The target was a PqqD family protein from Bacillota. Its binding site lay across a set of strands and their adjoining loops, with a short stretch of helix at one edge.

Target sequence: MKNFEIDDMQYRIDITDSGAIIFLNRKLVSINKPVYEFIINYIYYGLDKAEESLKINYLLKEKDKKEFIENMIKLFTKENIFSGLVREYNECR

The starting design was a minibinder of 65 residues: MTREEIKAKSLEILNIAYETGDFETAIEQVKSLAALAFGGQSIESDDVGDLAYEIWIEFVEEKEQ

Co-folded model of the target and the binder:
């Protein structure tokens, strides 16, 4: 079980067979395995590596990669989680 | 439903999700049940989120036994 701080927020991630359960900003959120892997890559290696890992690990065409990331950003915006990642993506992409 | 009944039903849902692997649906159901403890508050409220988390932790501790 891991606790991480991103953008001055504490969070907890519990790994499941299908991805992870996150508690952050007083919200409990389920994410799937590709989203979890993206977050881990972002935390440790930054946004560029996280995007590249999607292409390599899931063999996504550029359209499908963009759709995946946009849906993930919508989820994070809706739940008000990972706001630093959301801001970076919106400012740099 | 009482708080205890909400927790019991939520744990049942999570135990089913543990076997099927479908936690996405289960978590949304747990949040909806937790909202009932607060008079049907929005699942976006802090109090609902806190209760859903409490239920999640009870589930995790049950599995770690």

Nothing was measured: all the structures and outcomes described here are computed predictions.

The target's strands offered a hydrophobic patch made of I21, F23 and L28. Around it lay the charged residues R12, D14, R26 and K27 and polar ones such as T16, S18, N25 and S30, while the helical edge supplied K78 and E79. The binder met this surface with its second and third helices and two loops. Each trial made a pair of mutations in the running best, which at first was the starting design.

Trial 1 combined G21→S and K31→L. The binder's G21, in a loop, made a backbone hydrogen bond to target S18. K31, on binder helix 2, lay against target L28 and hydrogen-bonded to its backbone. The result was a large predicted loss, and the variant could not be placed reliably on the target. A leucine side chain cannot donate lysine's hydrogen bond, and serine tolerates fewer backbone shapes than glycine, so either mutation may have been responsible.

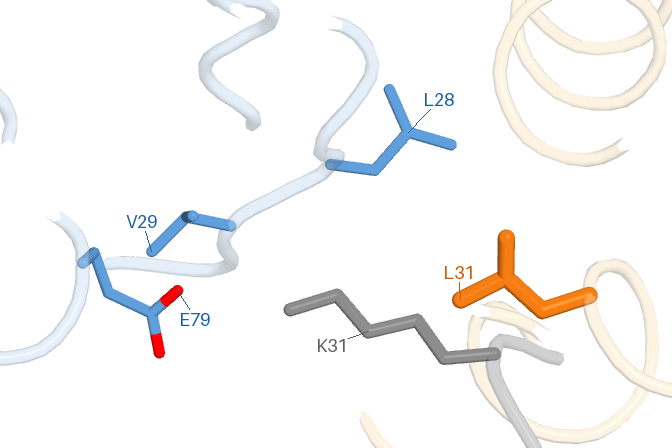
Binder K31→L beside target L28, V29 and E79, with the old side chain in gray, the new one in orange and target residues in blue. These views use one predicted model apiece and draw its polar contacts as dashes; the text counts only contacts that most of the models share.

Trial 2 paired I27→L with Y53→F. On binder helix 2, I27 rested against target I21, L28 and S30, and on helix 3, Y53 touched target R12 and F23. The predicted effect was strongly negative, with no dependable binding arrangement. Both mutations were conservative, one moving a branch point and the other removing a hydroxyl. A close fit may have been disturbed, but the trial did not show where.

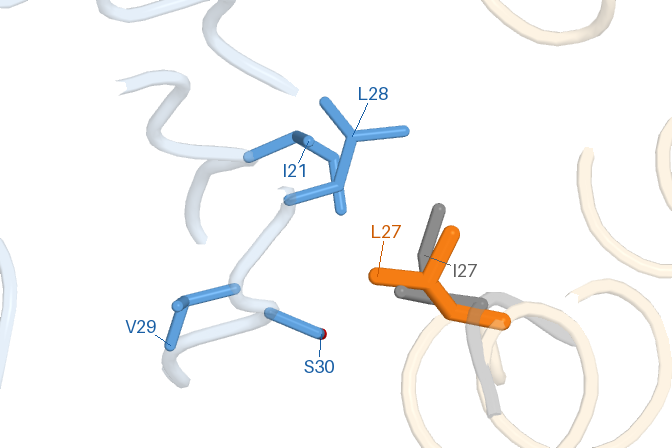
Binder I27→L beside target I21, L28, V29 and S30.

In trial 3, helix 3 received A52→L and Y53→E. The alanine had touched target L28, and the tyrosine had covered target R12 and F23. A large predicted loss followed, and the binder's position became uncertain. Leucine may have crowded a space suited to a methyl group, while glutamate would have brought a charge close to the hydrophobic patch.

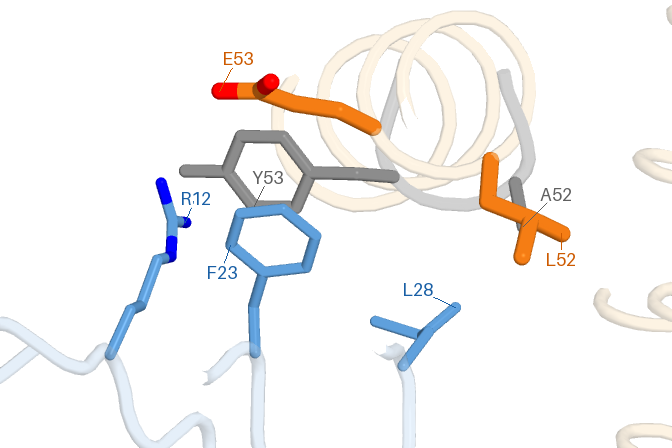
Binder A52→L and Y53→E, superimposed on the earlier design's pose, with target R12, F23 and L28.

Trial 4 altered two neighbors on helix 3, with D46→E and D47→P. D46 lay against target R26 and formed a salt bridge with it, whereas D47 only grazed that arginine. The predicted loss was large, and no convincing complex emerged. Proline may have distorted the helix, or the longer glutamate may have misplaced the charge.

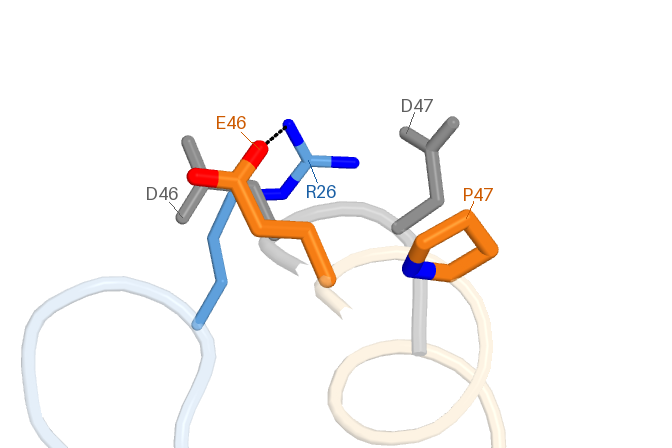
Binder D46→E and D47→P near target R26.

Trial 5 introduced F23→Y and E24→K on helix 2. The binder's F23 contacted target T16 and I21, and its E24 just reached target S30. The predicted effect was about neutral, so the starting design remained the running best. The new tyrosine kept the contact with target T16 but not with I21, and the lysine again only brushed target S30. Both positions seemed tolerant of these side chains, although opposing effects could have canceled.

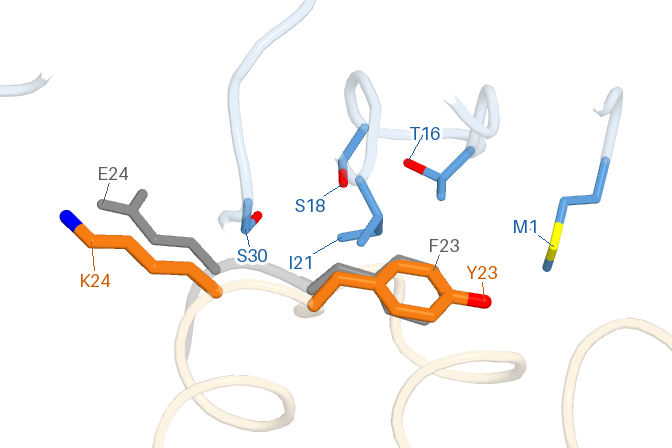
Binder F23→Y and E24→K with target T16, S18, I21 and S30.

Trial 6 combined F23→Y, at the position facing target T16 and I21, with E44→Y. The binder's loop residue E44 held target K27 through a salt bridge and a backbone hydrogen bond, but it also sat near the like charge of target E79. This pair gave a large predicted gain, and both mutations entered the running best.

Binder Y23 touched target T16 and I21, while Y44 lay against target K78 and E79. Elsewhere, binder D46 gained a salt bridge to target K27, and binder K31 no longer leaned on target L28. Tyrosine at position 44 plausibly relieved a repulsion while offering a broad ring to the aliphatic parts of two long side chains. The neutral result of trial 5 fitted that reading, though E44→Y was not tested alone.

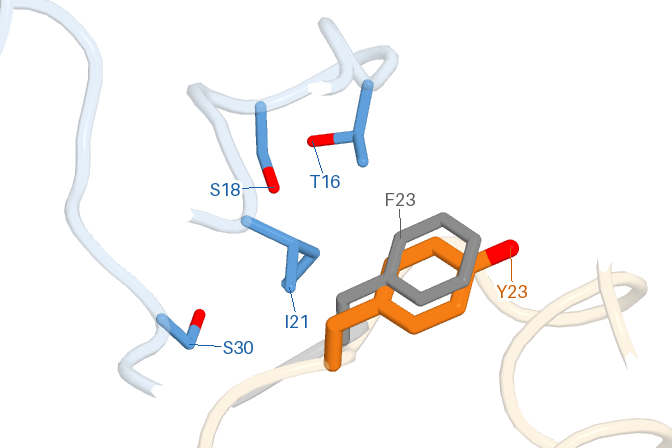
Binder F23→Y beside target T16, S18, I21 and S30.

Trial 7 made Y44→D and D46→E. In the running best, Y44 covered target K78 and E79, and D46 formed salt bridges to target R26 and K27. The predicted effect was negative. Binder D44 placed a like charge near target E79, and E46 paired with target R26 only. A salt bridge between binder K31 and target E79 also disappeared. These changes apparently outweighed new contacts from binder D50 to target R26 and from binder W56 to target T16.

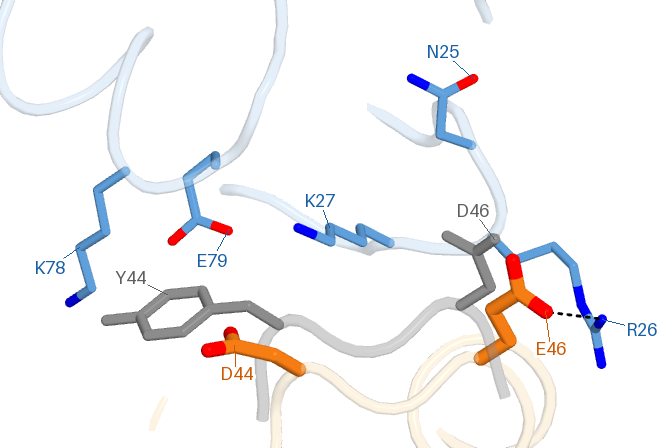
Binder Y44→D and D46→E among target N25, R26, K27, K78 and E79.

Trial 8 joined I27→L to W56→N. The isoleucine contacted target I21, L28 and S30. The tryptophan, on helix 3, spanned target D14, I21 and L28 and hydrogen-bonded to the aspartate. There was a large predicted loss, and the variant found no well-defined place on the target. Asparagine probably could not replace the broad indole surface, but I27→L had also been part of the loss in trial 2, so the blame could not be divided.

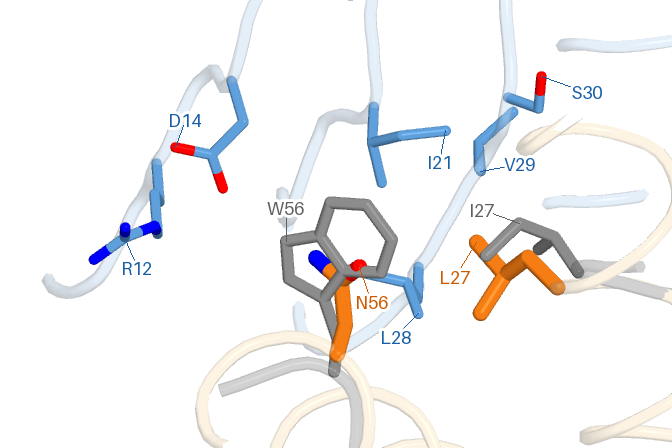
Binder I27→L and W56→N, overlaid on the earlier design's pose, with target R12, D14, I21, L28, V29 and S30.

In trial 9, Y44→D was paired with D47→E. Y44 rested on target K78 and E79, and in the running best D47 formed a salt bridge with target R26. The outcome was a predicted loss. Binder D44 made a backbone hydrogen bond to target K27 but lay near target E79, and E47 scarcely reached target R26. The salt bridges from binder K31 to target E79 and from binder D46 to target K27 were lost as well. Weaker charge pairing and the missing ring were likely causes, even though a repulsion between binder E28 and target E79 eased.

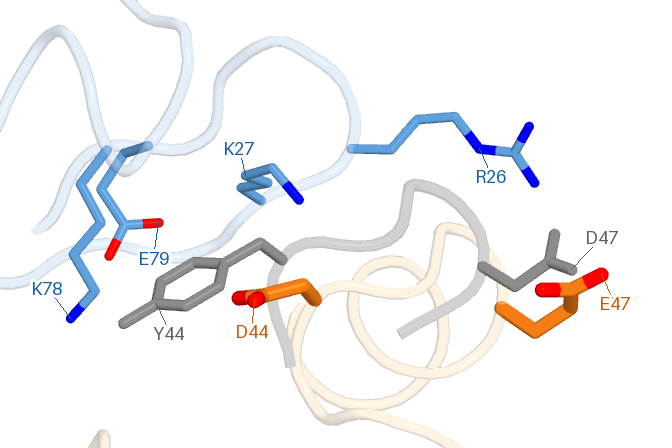
Binder Y44→D and D47→E with target R26, K27, K78 and E79.

Trial 10 exchanged two tyrosines for amides, through Y44→N and Y53→Q. The first had touched target K78 and E79, and the second target R12 and F23. The predicted effect was strongly negative, leaving the binding geometry unresolved. Removing aromatic surface at two separate places may have left too little to hold the binder in position.

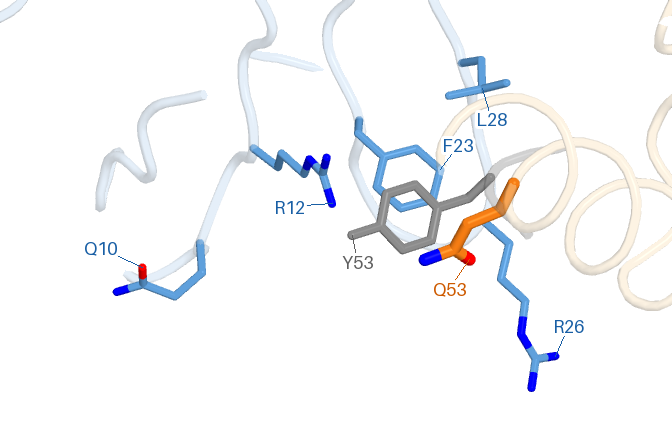
Binder Y53→Q near target Q10, R12, F23, R26 and L28.

Trial 11 tested Y23→N and A52→T. Binder Y23 lay over target T16 and I21, and A52 sat against target L28. The pair produced a large predicted loss, with no trustworthy model of the complex. Asparagine may have been too small and polar to cover its site, and the branched threonine may have fitted poorly in alanine's place.

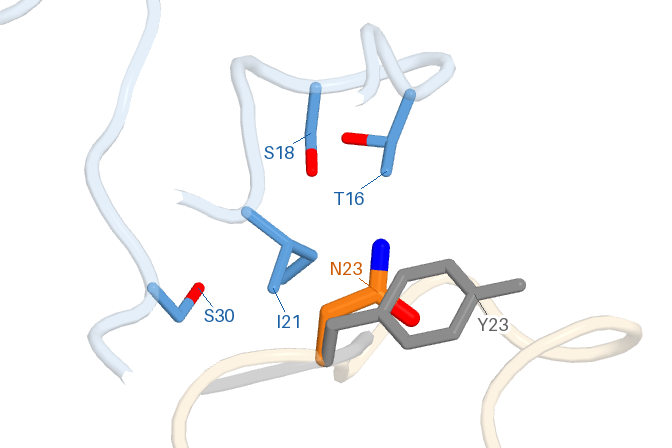
Binder Y23→N, placed on the earlier design's pose, with target T16, S18, I21 and S30.

Trial 12 combined Y23→F with Y44→D, altering the rings that touched target T16 and I21 and target K78 and E79, respectively. A predicted loss resulted. The binder's F23 retained only target T16, and D44 again sat near target E79. That glutamate lost both its salt bridge with binder K31 and its unfavorable proximity to binder E28. All three variants carrying Y44→D had fallen behind with different partner mutations, which suggested that an acid suited this edge poorly.

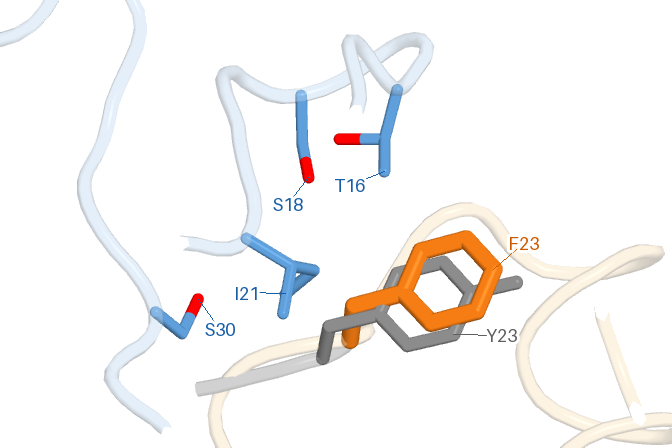
Binder Y23→F beside target T16, S18, I21 and S30.

Trial 13 made D46→Y and Y53→F. D46 had salt bridges to target R26 and K27, and Y53 contacted target R12 and F23. The predicted effect was positive, and the variant became the running best, now carrying Y23, Y44, Y46 and F53.

Binder Y46 spread across target N25, R26 and K27, while F53 kept both of the tyrosine's contacts. Wider packing may have compensated for the lost salt bridges, which often contribute little when exposed to water, although the gain could not be assigned to either mutation. Since Y53→F was accommodated here, I27→L became the likelier source of the loss in trial 2, allowing for the different background.

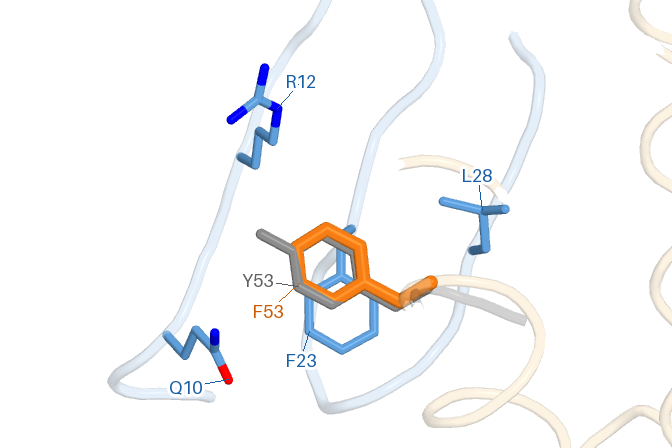
Binder Y53→F near target Q10, R12, F23 and L28.

Trial 14 introduced E24→D and Y44→A. The glutamate made only glancing contact with target S30, while the tyrosine lay along target K78 and E79. The predicted loss was large. Binder D24 gained a hydrogen bond to target S30, and K31 settled against target L28, but A44 merely brushed target K27, and binder Y46 lost its contact with that lysine. Because alanine is uncharged, the result suggested that position 44 needed the ring's packing as well as freedom from repulsion.

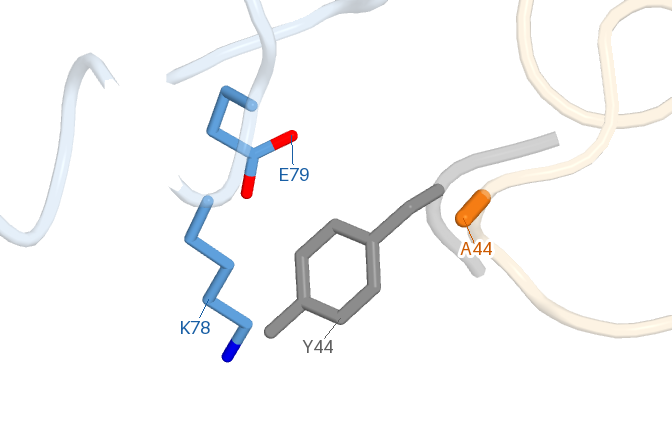
Binder Y44→A with target K78 and E79.

In trial 15, the mutations were Y46→F and F53→I. Y46 touched target N25, R26 and K27, and F53 touched target R12 and F23. Together they had a strongly negative predicted effect. Binder F46 lost target N25, while I53 left target R12 and contacted target F23, R26, K27 and L28. Binder W56 and I57 both picked up target F23, but I57 lost target R12, and binder Y23 lost target I21. Helix 3 appeared to have shifted, so the added contacts probably reflected a less favorable seating.

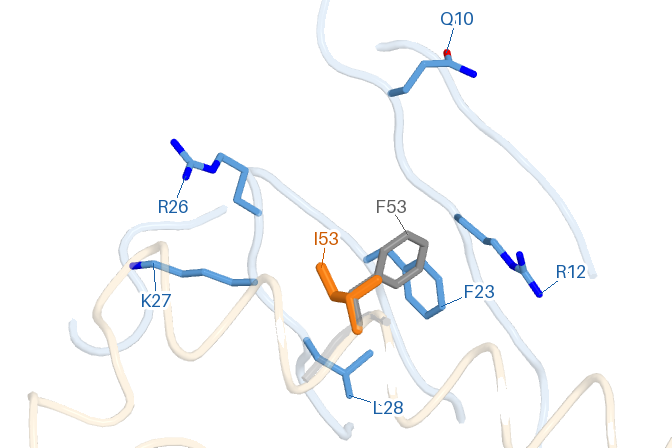
Binder F53→I among target Q10, R12, F23, R26, K27 and L28.

Trial 16 paired G21→N with W56→T. The glycine's backbone hydrogen-bonded to target S18, and the tryptophan covered target I21 and L28 while bonding to target D14. A large predicted loss ensued, and the binder could not be positioned with any certainty. Threonine, like asparagine before it, was probably too short to span the tryptophan's site, though replacing the loop glycine could also have mattered.

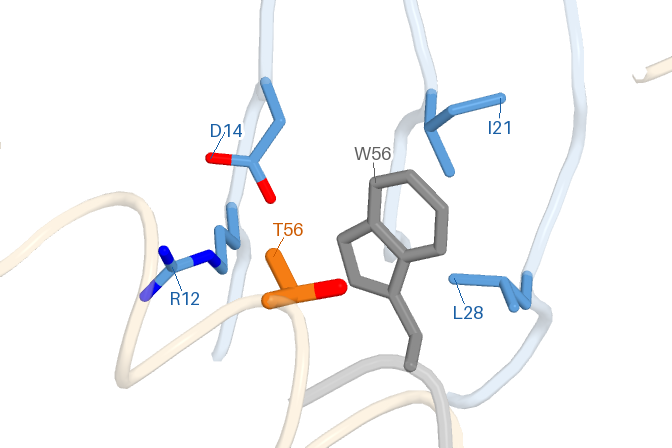
Binder W56→T, superimposed on the earlier design's pose, with target R12, D14, I21 and L28.

Trial 17 combined K31→M and Y46→Q. K31 hydrogen-bonded to the backbone of target L28 and formed a salt bridge with target E79, while Y46 lay across target N25, R26 and K27. The predicted effect was strongly negative, and no reliable interface was found. Methionine, like leucine in trial 1, lacks the amino group behind those polar contacts, and glutamine offers less surface than tyrosine. Either difference could have explained the result.

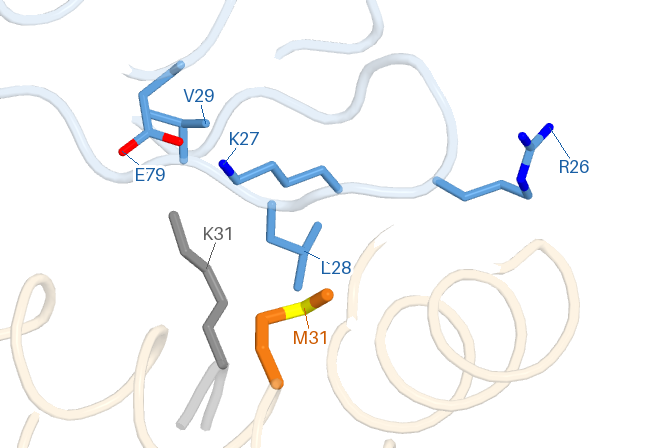
Binder K31→M beside target R26, K27, L28, V29 and E79.

The best design overall came from trial 13. It carried F23→Y, E44→Y, D46→Y and Y53→F, and showed a large predicted gain over the start, with a confidently modelled interface.

Final sequence: MTREEIKAKSLEILNIAYETGDYETAIEQVKSLAALAFGGQSIYSYDVGDLAFEIWIEFVEEKEQ

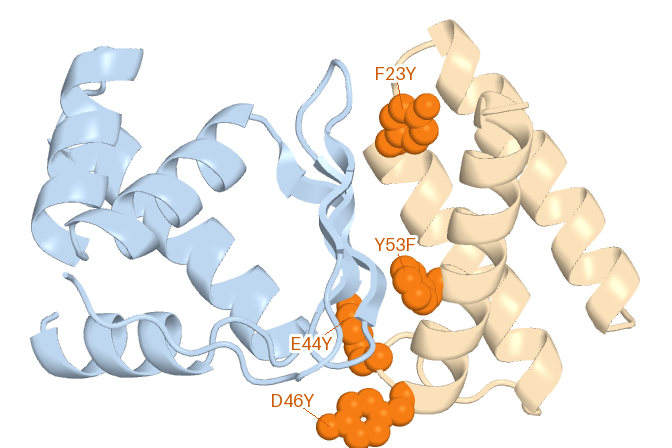
The final complex, with the target in pale blue, the binder in pale orange and the side chains that differ from the start as orange spheres.

The predictions favored a binder that covered the target's hydrophobic strands with closely fitted side chains. On the binder, that meant isoleucine at 27, a small alanine at 52, an aromatic ring at 53, and tryptophan at 56, which also hydrogen-bonded to target D14. Around this center they favored more rings: tyrosine or phenylalanine at 23 against target T16 and I21, tyrosine at 44 against target K78 and E79, and tyrosine at 46 across target N25, R26 and K27. The best design also retained glycine at 21 for target S18 and lysine at 31 for target E79 and the L28 backbone. Its D50 and I57 contacted target R26 and R12, respectively, but were never varied.

The predictions disfavored variants with an acid or a small residue at binder position 44, a nonaromatic residue at 23, 53 or 56, leucine at 27, a larger residue at 52, or a replacement for G21 or K31. Because mutations came in pairs, these preferences for single positions remained inferences. Their common theme was that, even beside the target's charged residues, broad aromatic packing could serve a binder better in the predictions than an opposite charge did.